Sequence edits in a minibinder directed at an S24 family peptidase

The target was the S24 family peptidase from Synergistes jonesii.

Target sequence: MDTQQKRLYQARKKVGLTQKQAADLAGLSLRGYVRYELEDDNNKREIPAKVLTVYAQKGININWLLTGNGEMSLSALDGDADSGAPHRLSNGLLAVGDTIFVPLSPVKACCGAGFMVYPADYSLDETVAVKRGDVGQLVEGQLPYAVETEGRSMEGYGIPQGSTVIVNPAESISSGDVIMIIVDEKAAIKKLFVKPDGEEFVASSGERIYATSAELEEGYYVRICGKVMLVISPPEHGV

Starting binder sequence: MRRKIVFIAFQLNKDKEVLFILDPRGAYLAISRKGRIEIIRRVDPEDLRKPEYGLSPQLIKFLIELWEEWRRQ

All structures and binding effects described here were predicted by computation, and none was measured.

1. R2K/G35D altered two loop residues of the starting binder, the initial baseline. Arg2 had grazed target Asp121, and Gly35 target Asp98. Predicted binding was on a par with the baseline, which was retained. Neither new residue made a lasting contact, although binder Ile40 reached target Thr127. Both edited positions appeared peripheral.

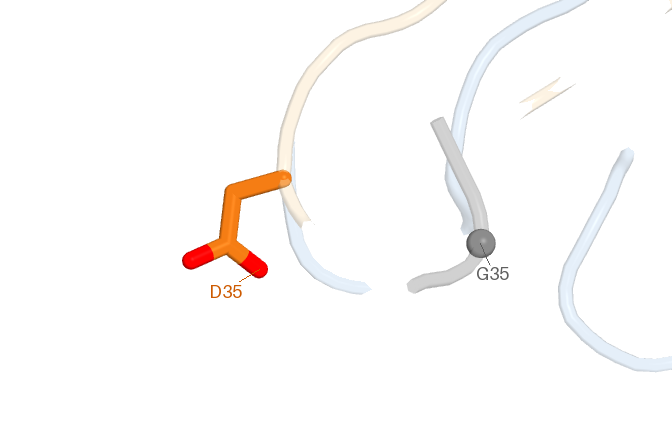
G35D with the old binder laid onto the new pose (old side chain gray, new orange); target residues, blue in close-ups, are too distant here to be drawn. Throughout, dashed lines are the polar contacts of just the one model drawn; the text counts only contacts that most of the models share.

2. I21S/F62N replaced Ile21 in strand 2, which lay against target Leu124, and Phe62 in helix 2, which nestled among target Ala49, Leu52 and Ile62. Computationally, this binder bound far less favorably than the baseline and was discarded. No reliable binding arrangement emerged. Small polar side chains probably could not cover these hydrophobic surfaces, though the two effects were not separated.

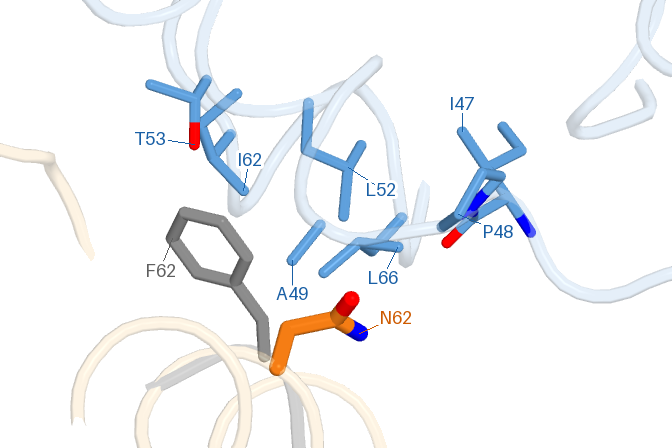
F62N laid onto the earlier design's pose, near target Ala49, Leu52, Thr53 and Ile62.

3. D23S/L59K/F62Y changed Asp23 in strand 2, beside target Ser123, and two helix 2 residues: Leu59, against target Asn63 and Leu66, and Phe62, on the patch around target Leu52. The variant was predicted to be a much weaker binder and was dropped. It could not be placed with confidence. A lysine charge in a hydrophobic contact was a plausible but unproven cause.

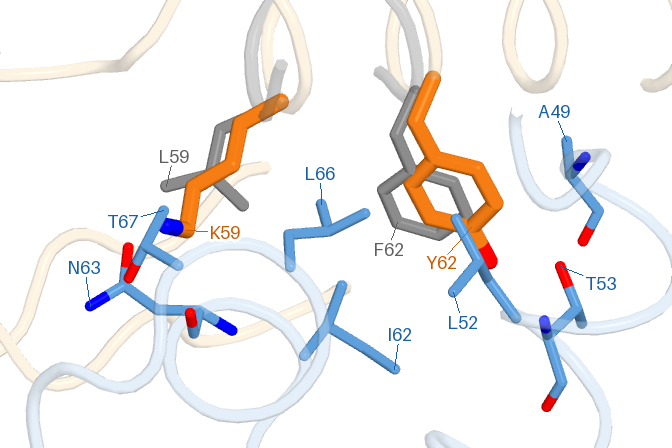
F62Y and L59K laid onto the earlier design's pose, near target Leu52, Thr53, Asn63 and Leu66.

4. Q11M/F62L removed the same Phe62 ring along with Gln11 in strand 1. Gln11 had formed backbone hydrogen bonds with target Asn61 and Asn63 and had also bonded to the backbone of target Glu71. The computed result was a large loss, and the baseline stood. No dependable complex was obtained. Leucine may have been too small to replace the ring, but Q11M could also have contributed.

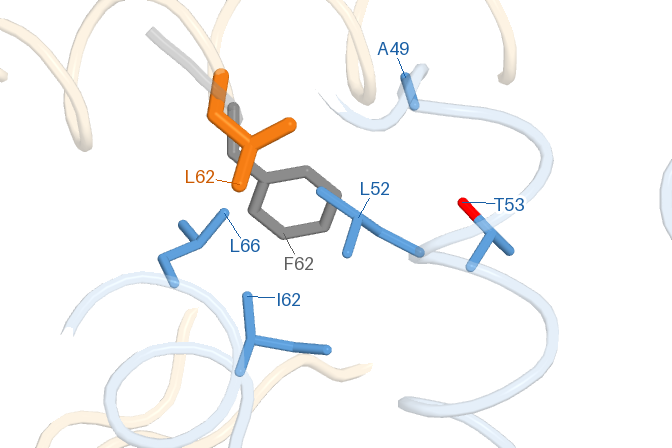
F62L with target Ala49, Leu52, Thr53, Ile62 and Leu66.

5. Q11M/Q58R paired the same Gln11 edit with replacement of Gln58 in helix 2, which hydrogen-bonded to target Gln4 and touched target Leu66. In the model, this binder bound less favorably than the baseline and was not kept. It settled differently, and its Tyr28 lost a hydrogen bond to target Asp125. Met11 kept the backbone bonds and touched target Asn61, Leu74 and Leu77, while Arg58 contacted target Glu46 and Leu66 and bonded to the Ile47 backbone. These contacts may not have repaid the lost bonds to target Glu71 and Gln4.

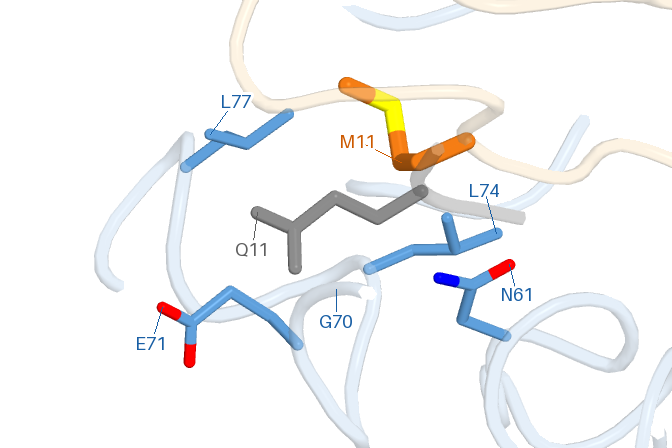
Q11M with target Asn61, Glu71, Leu74 and Leu77.

6. L19T/I21R/S56P replaced Leu19 and Ile21 of strand 2, which rested on target Val96 and Leu124 respectively, and loop residue Ser56, which brushed target Thr67. The variant was a weaker predicted binder and was set aside. Pro56 lay against target Thr67, but Thr19 and Arg21 made no stable contact. The binder moved, and its Leu59 left target Asn63 and Leu66. Polar side chains probably suited the nonpolar surface opposite strand 2 poorly.

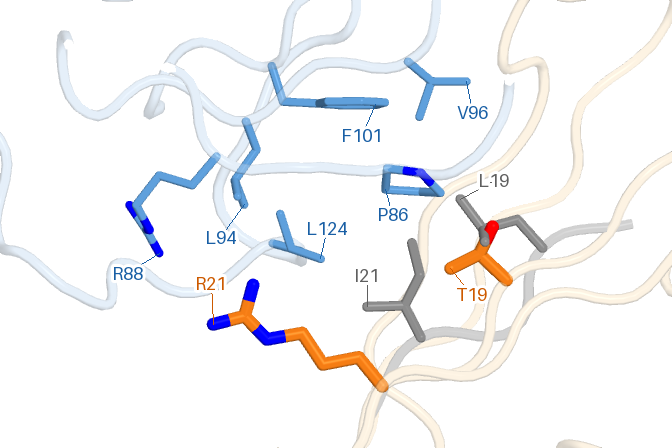
I21R and L19T with target Leu94, Val96, Phe101 and Leu124.

7. F7I/I39R/F62Y changed Phe7 in strand 1, which covered target Pro86 and Val96, loop residue Ile39, which had no regular partner, and Phe62, on target Ala49, Leu52 and Ile62. Predicted binding showed a gain, and the variant became the baseline. Tyr62 preserved the ring contacts and added a hydrogen bond to target Thr53. In the repositioned binder, Ile7 touched only target Pro86, Ile8 reached target Ile62, and Arg39 stayed free. The new hydroxyl may have helped, but its contribution was not isolated.

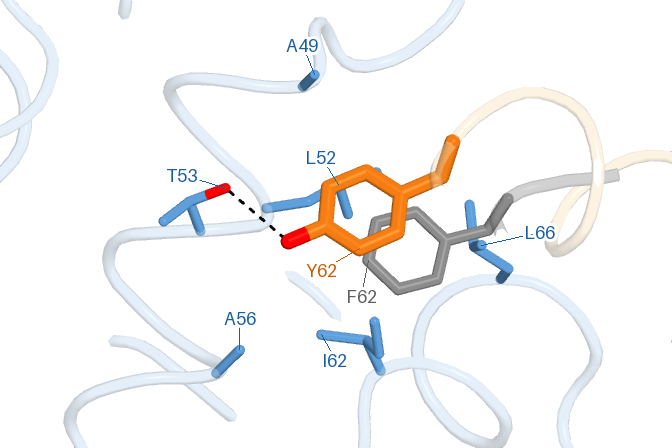
F62Y with target Ala49, Leu52, Thr53 and Ile62.

8. S32I/S56A replaced Ser32 in strand 3, which did not engage the target, and Ser56, which lightly touched target Asn63 and Thr67. Computationally, this binder bound more favorably than the baseline, and both edits were carried forward. The contacts were essentially unchanged and did not explain the gain.

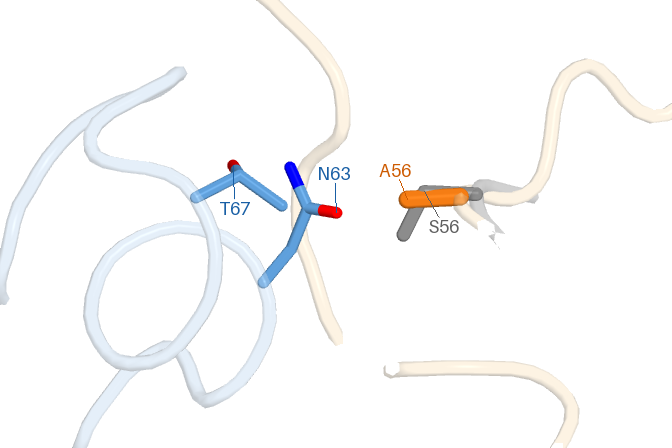
S56A with target Asn63 and Thr67.

9. F10L/L59V shortened Phe10 in strand 1, which contacted target Ile62 and Asn63, and Leu59, which contacted both of these and target Leu66. The variant was predicted to be a stronger binder and became the baseline. Leu10 kept both partners, and Val59 kept target Asn63 and Leu66. Binder Gln58 gained target Thr67 but lost its bond to Gln4, and binder Ile8 left target Ala56 and Ile62. Smaller hydrophobic residues may have fitted more easily around target Asn63.

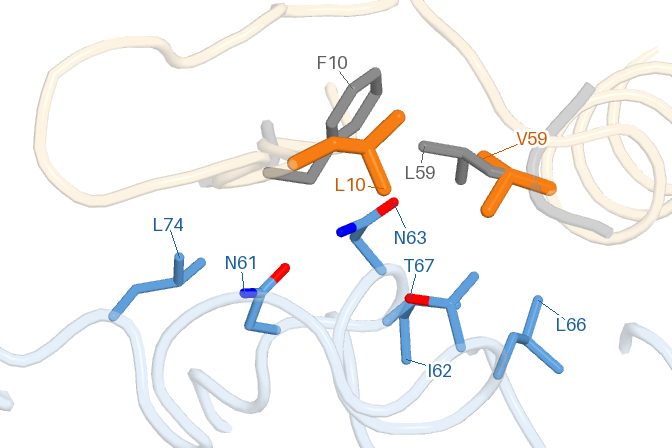
L59V and F10L with target Ile62, Asn63, Leu66 and Thr67.

10. Y28E/K61Y replaced Tyr28 in strand 3, which leaned on target Leu124, and Lys61 in helix 2, which formed a salt bridge with target Glu46. The computed outcome was parity, so the baseline remained. Glu28 formed a salt bridge with target Arg88, whereas Tyr61 only skimmed target Glu46. The binder moved, losing contacts from Ile21 and Arg25. The new ion pair may have offset these losses.

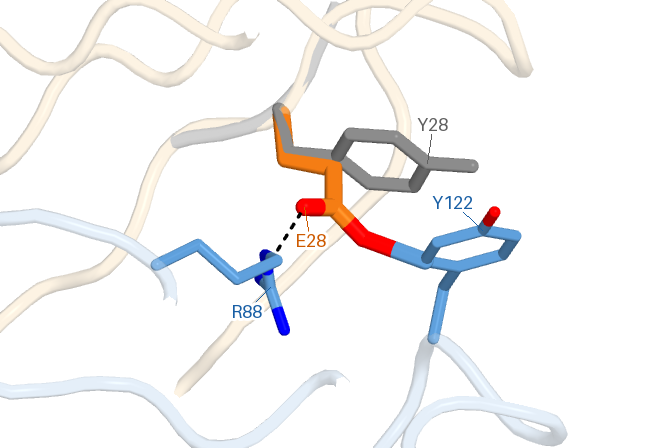
Y28E with target Arg88 and Tyr122, the old binder laid onto the new pose.

11. I7T/R42F/E65P changed Ile7, by then against target Pro86 and Val96, loop residue Arg42, marginally touching target Asp125, and Glu65 in helix 2, near the like-charged target Glu46. In the model, this binder bound far less favorably and was rejected. None of the new residues held a contact, and the displaced binder also lost interactions through Ile21 and Arg25. Threonine probably weakened a hydrophobic contact, and proline may have distorted the helix.

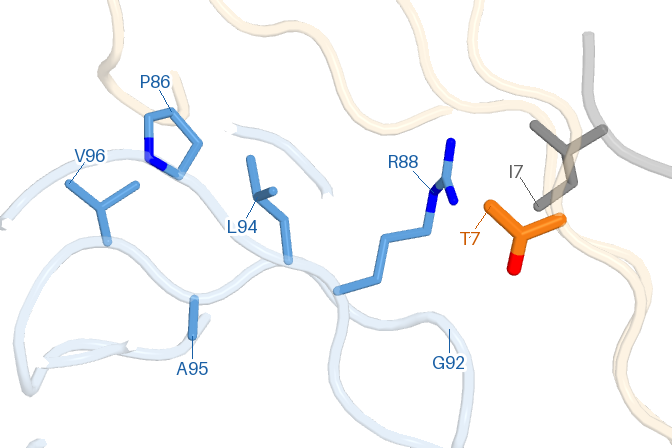
I7T with target Pro86, Arg88, Leu94 and Val96.

12. L10K/L12A removed two strand 1 leucines that both lay against target Asn63, with Leu10 also touching target Ile62. The variant was a much weaker predicted binder and was not adopted. Lys10 retained only target Asn63, and Ala12 had no consistent partner. The binder shifted, bringing its Arg36 near the like-charged target Lys131. Loss of nonpolar bulk on either side of binder Gln11 likely loosened the strand.

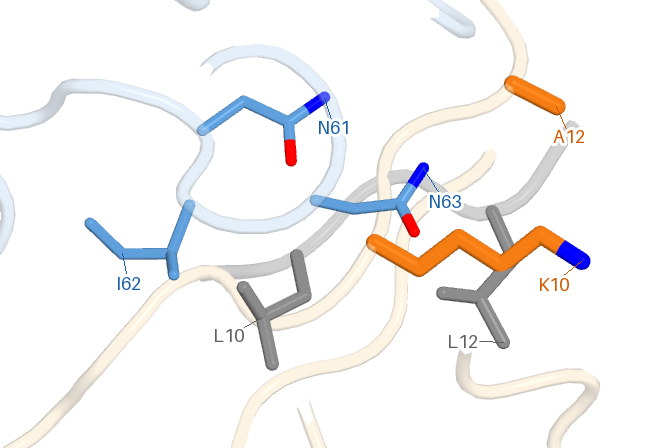
L10K and L12A with target Asn61, Ile62 and Asn63.

13. L12I/I40A/Q58E altered Leu12, on target Asn63, loop residue Ile40, on target Phe101 and Leu124, and Gln58, which touched target Leu66 and Thr67 and bonded to the former's backbone. Predicted binding matched the baseline, which was kept. Ile12 made only glancing contacts, Ala40 retained target Leu124, and Glu58 kept its packing without the hydrogen bond. Binder Glu65 gained target Ala49. The lost interactions appeared dispensable in this combination.

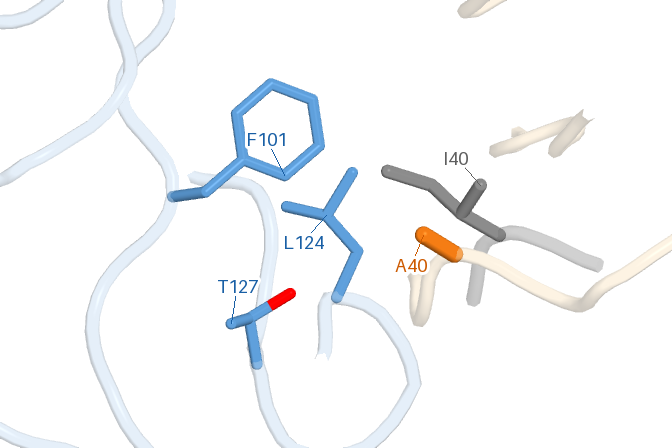
I40A with target Phe101, Leu124 and Thr127.

14. I7F/L29I/Y62F reverted Ile7, on target Pro86 and Val96, and Tyr62, bonded to target Thr53, and changed the noncontacting Leu29 in strand 3. Computationally, this binder bound comparably to the baseline and did not replace it. Phe7 touched target Pro86 and Leu94, and Phe62 kept the hydrophobic contacts without the hydrogen bond. This suggested that the ring at binder position 62 mattered more than its hydroxyl.

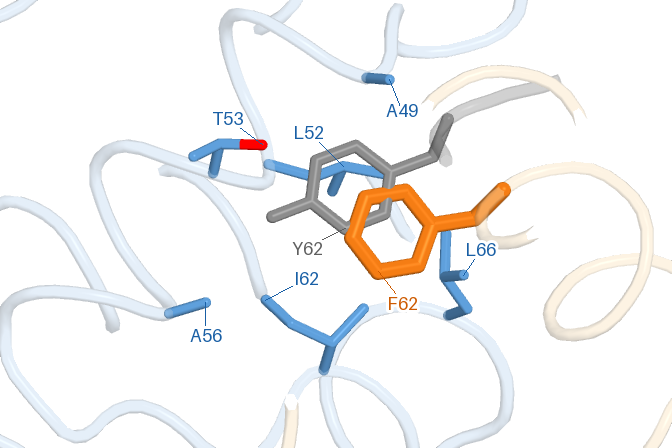
Y62F with target Ala49, Leu52, Thr53 and Ile62.

15. I5L/I7V exchanged loop residue Ile5, alongside target Arg88, and Ile7, on target Pro86 and Val96. The variant was predicted to be about equally effective, leaving the baseline in place. Leu5 contacted target Leu94 instead, and Val7 kept target Val96. This surface seemed to accept hydrophobic side chains of several shapes.

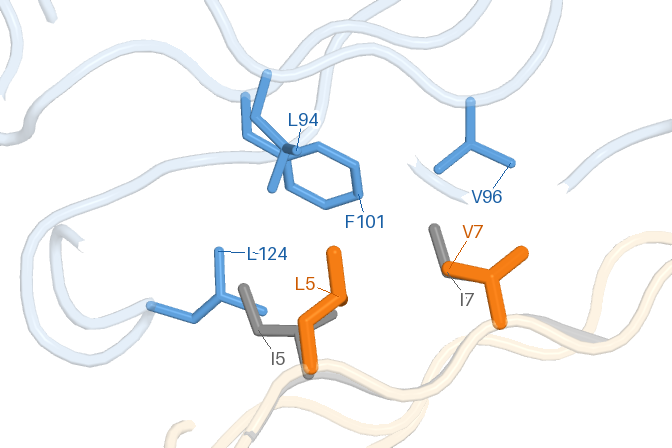
I5L and I7V with target Leu94, Val96, Phe101 and Leu124, the old binder laid onto the new pose.

16. R25M/Y28W/L66Q replaced loop residue Arg25, which touched target Asp121 and Tyr122 and bonded to the latter's backbone, Tyr28, on target Leu124, and binder Leu66 in helix 2, which grazed target Ala49 and Thr53. The computed result was parity, and the edits were not retained. With the binder repositioned, Met25 met target Ser123, Trp28 covered target Leu124 and Asp125, and Gln66 hydrogen-bonded to target Thr53. The old and new contacts were apparently of similar value.

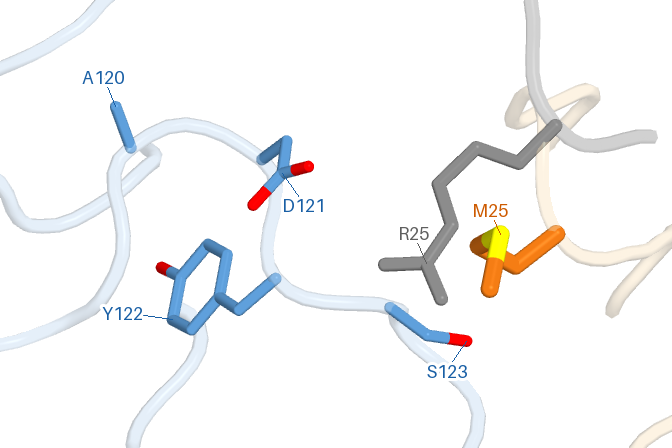
R25M with target Ala120, Asp121, Tyr122 and Ser123.

17. Q11N/L12T shortened Gln11, hydrogen-bonded to target Asn61, Asn63 and Glu71, and Leu12, against target Asn63. In the model, this binder bound far less favorably than the baseline and was discarded. Asn11 kept the backbone bonds and added a bond to target Asn61, but no longer reached Glu71. Thr12 made no persistent contact, and binder Gln58 and Val59 lost target Thr67 and Leu66, respectively. Shorter reach at position 11, greater polarity at position 12, or both could have been responsible.

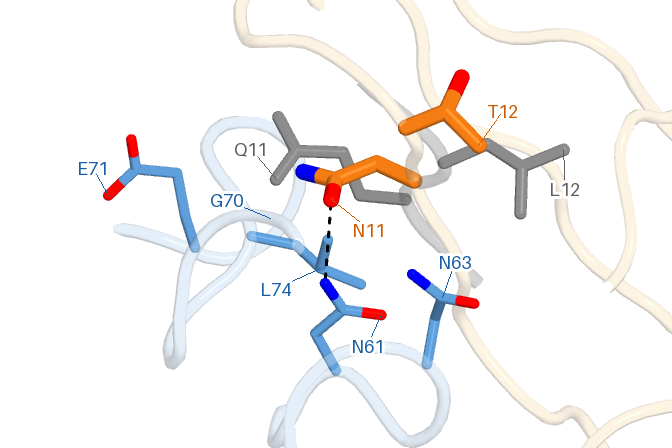
Q11N and L12T with target Asn61, Asn63, Gly70 and Glu71.

The best design overall was variant 9, which carried F7I/F10L/S32I/I39R/S56A/L59V/F62Y. It was predicted to bind far better than the starting binder, and its interface was modelled with confidence.

Final binder sequence: MRRKIVIIALQLNKDKEVLFILDPRGAYLAIIRKGRIERIRRVDPEDLRKPEYGLAPQVIKYLIELWEEWRRQ

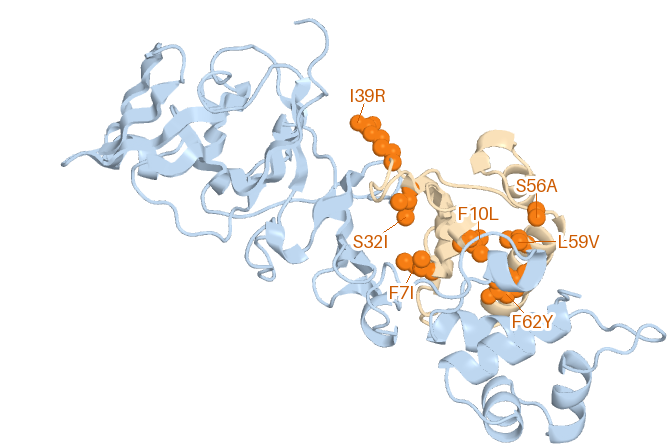
The whole final complex, with the target pale blue, the binder pale orange and side chains that differ from the start as orange spheres.

Because every variant combined edits, the preferences of individual positions remained inferences. The predictions favored a binder that engaged the region around target Asn63 with both strand 1 and helix 2. On the strand, they favored Gln11, able to reach the backbone of target Glu71, flanked by hydrophobic residues: leucine at position 10 and leucine or isoleucine at 12. On the helix, they favored a compact hydrophobic residue such as valine at 59, and tyrosine or phenylalanine at 62 against target Ala49, Leu52 and Ile62.

Across target Pro86, Val96 and Leu124, the predictions favored nonpolar side chains, with isoleucine, valine or phenylalanine at binder position 7 and isoleucine at 21. Binder positions 25, 28, 40 and 61 tolerated considerable change. The edits to avoid, judging by the predicted losses they accompanied, were polar or charged residues at 7, 10, 19, 21 or 59, alanine or threonine at 12, replacement of Gln11, a nonaromatic residue at 62, and proline within helix 2.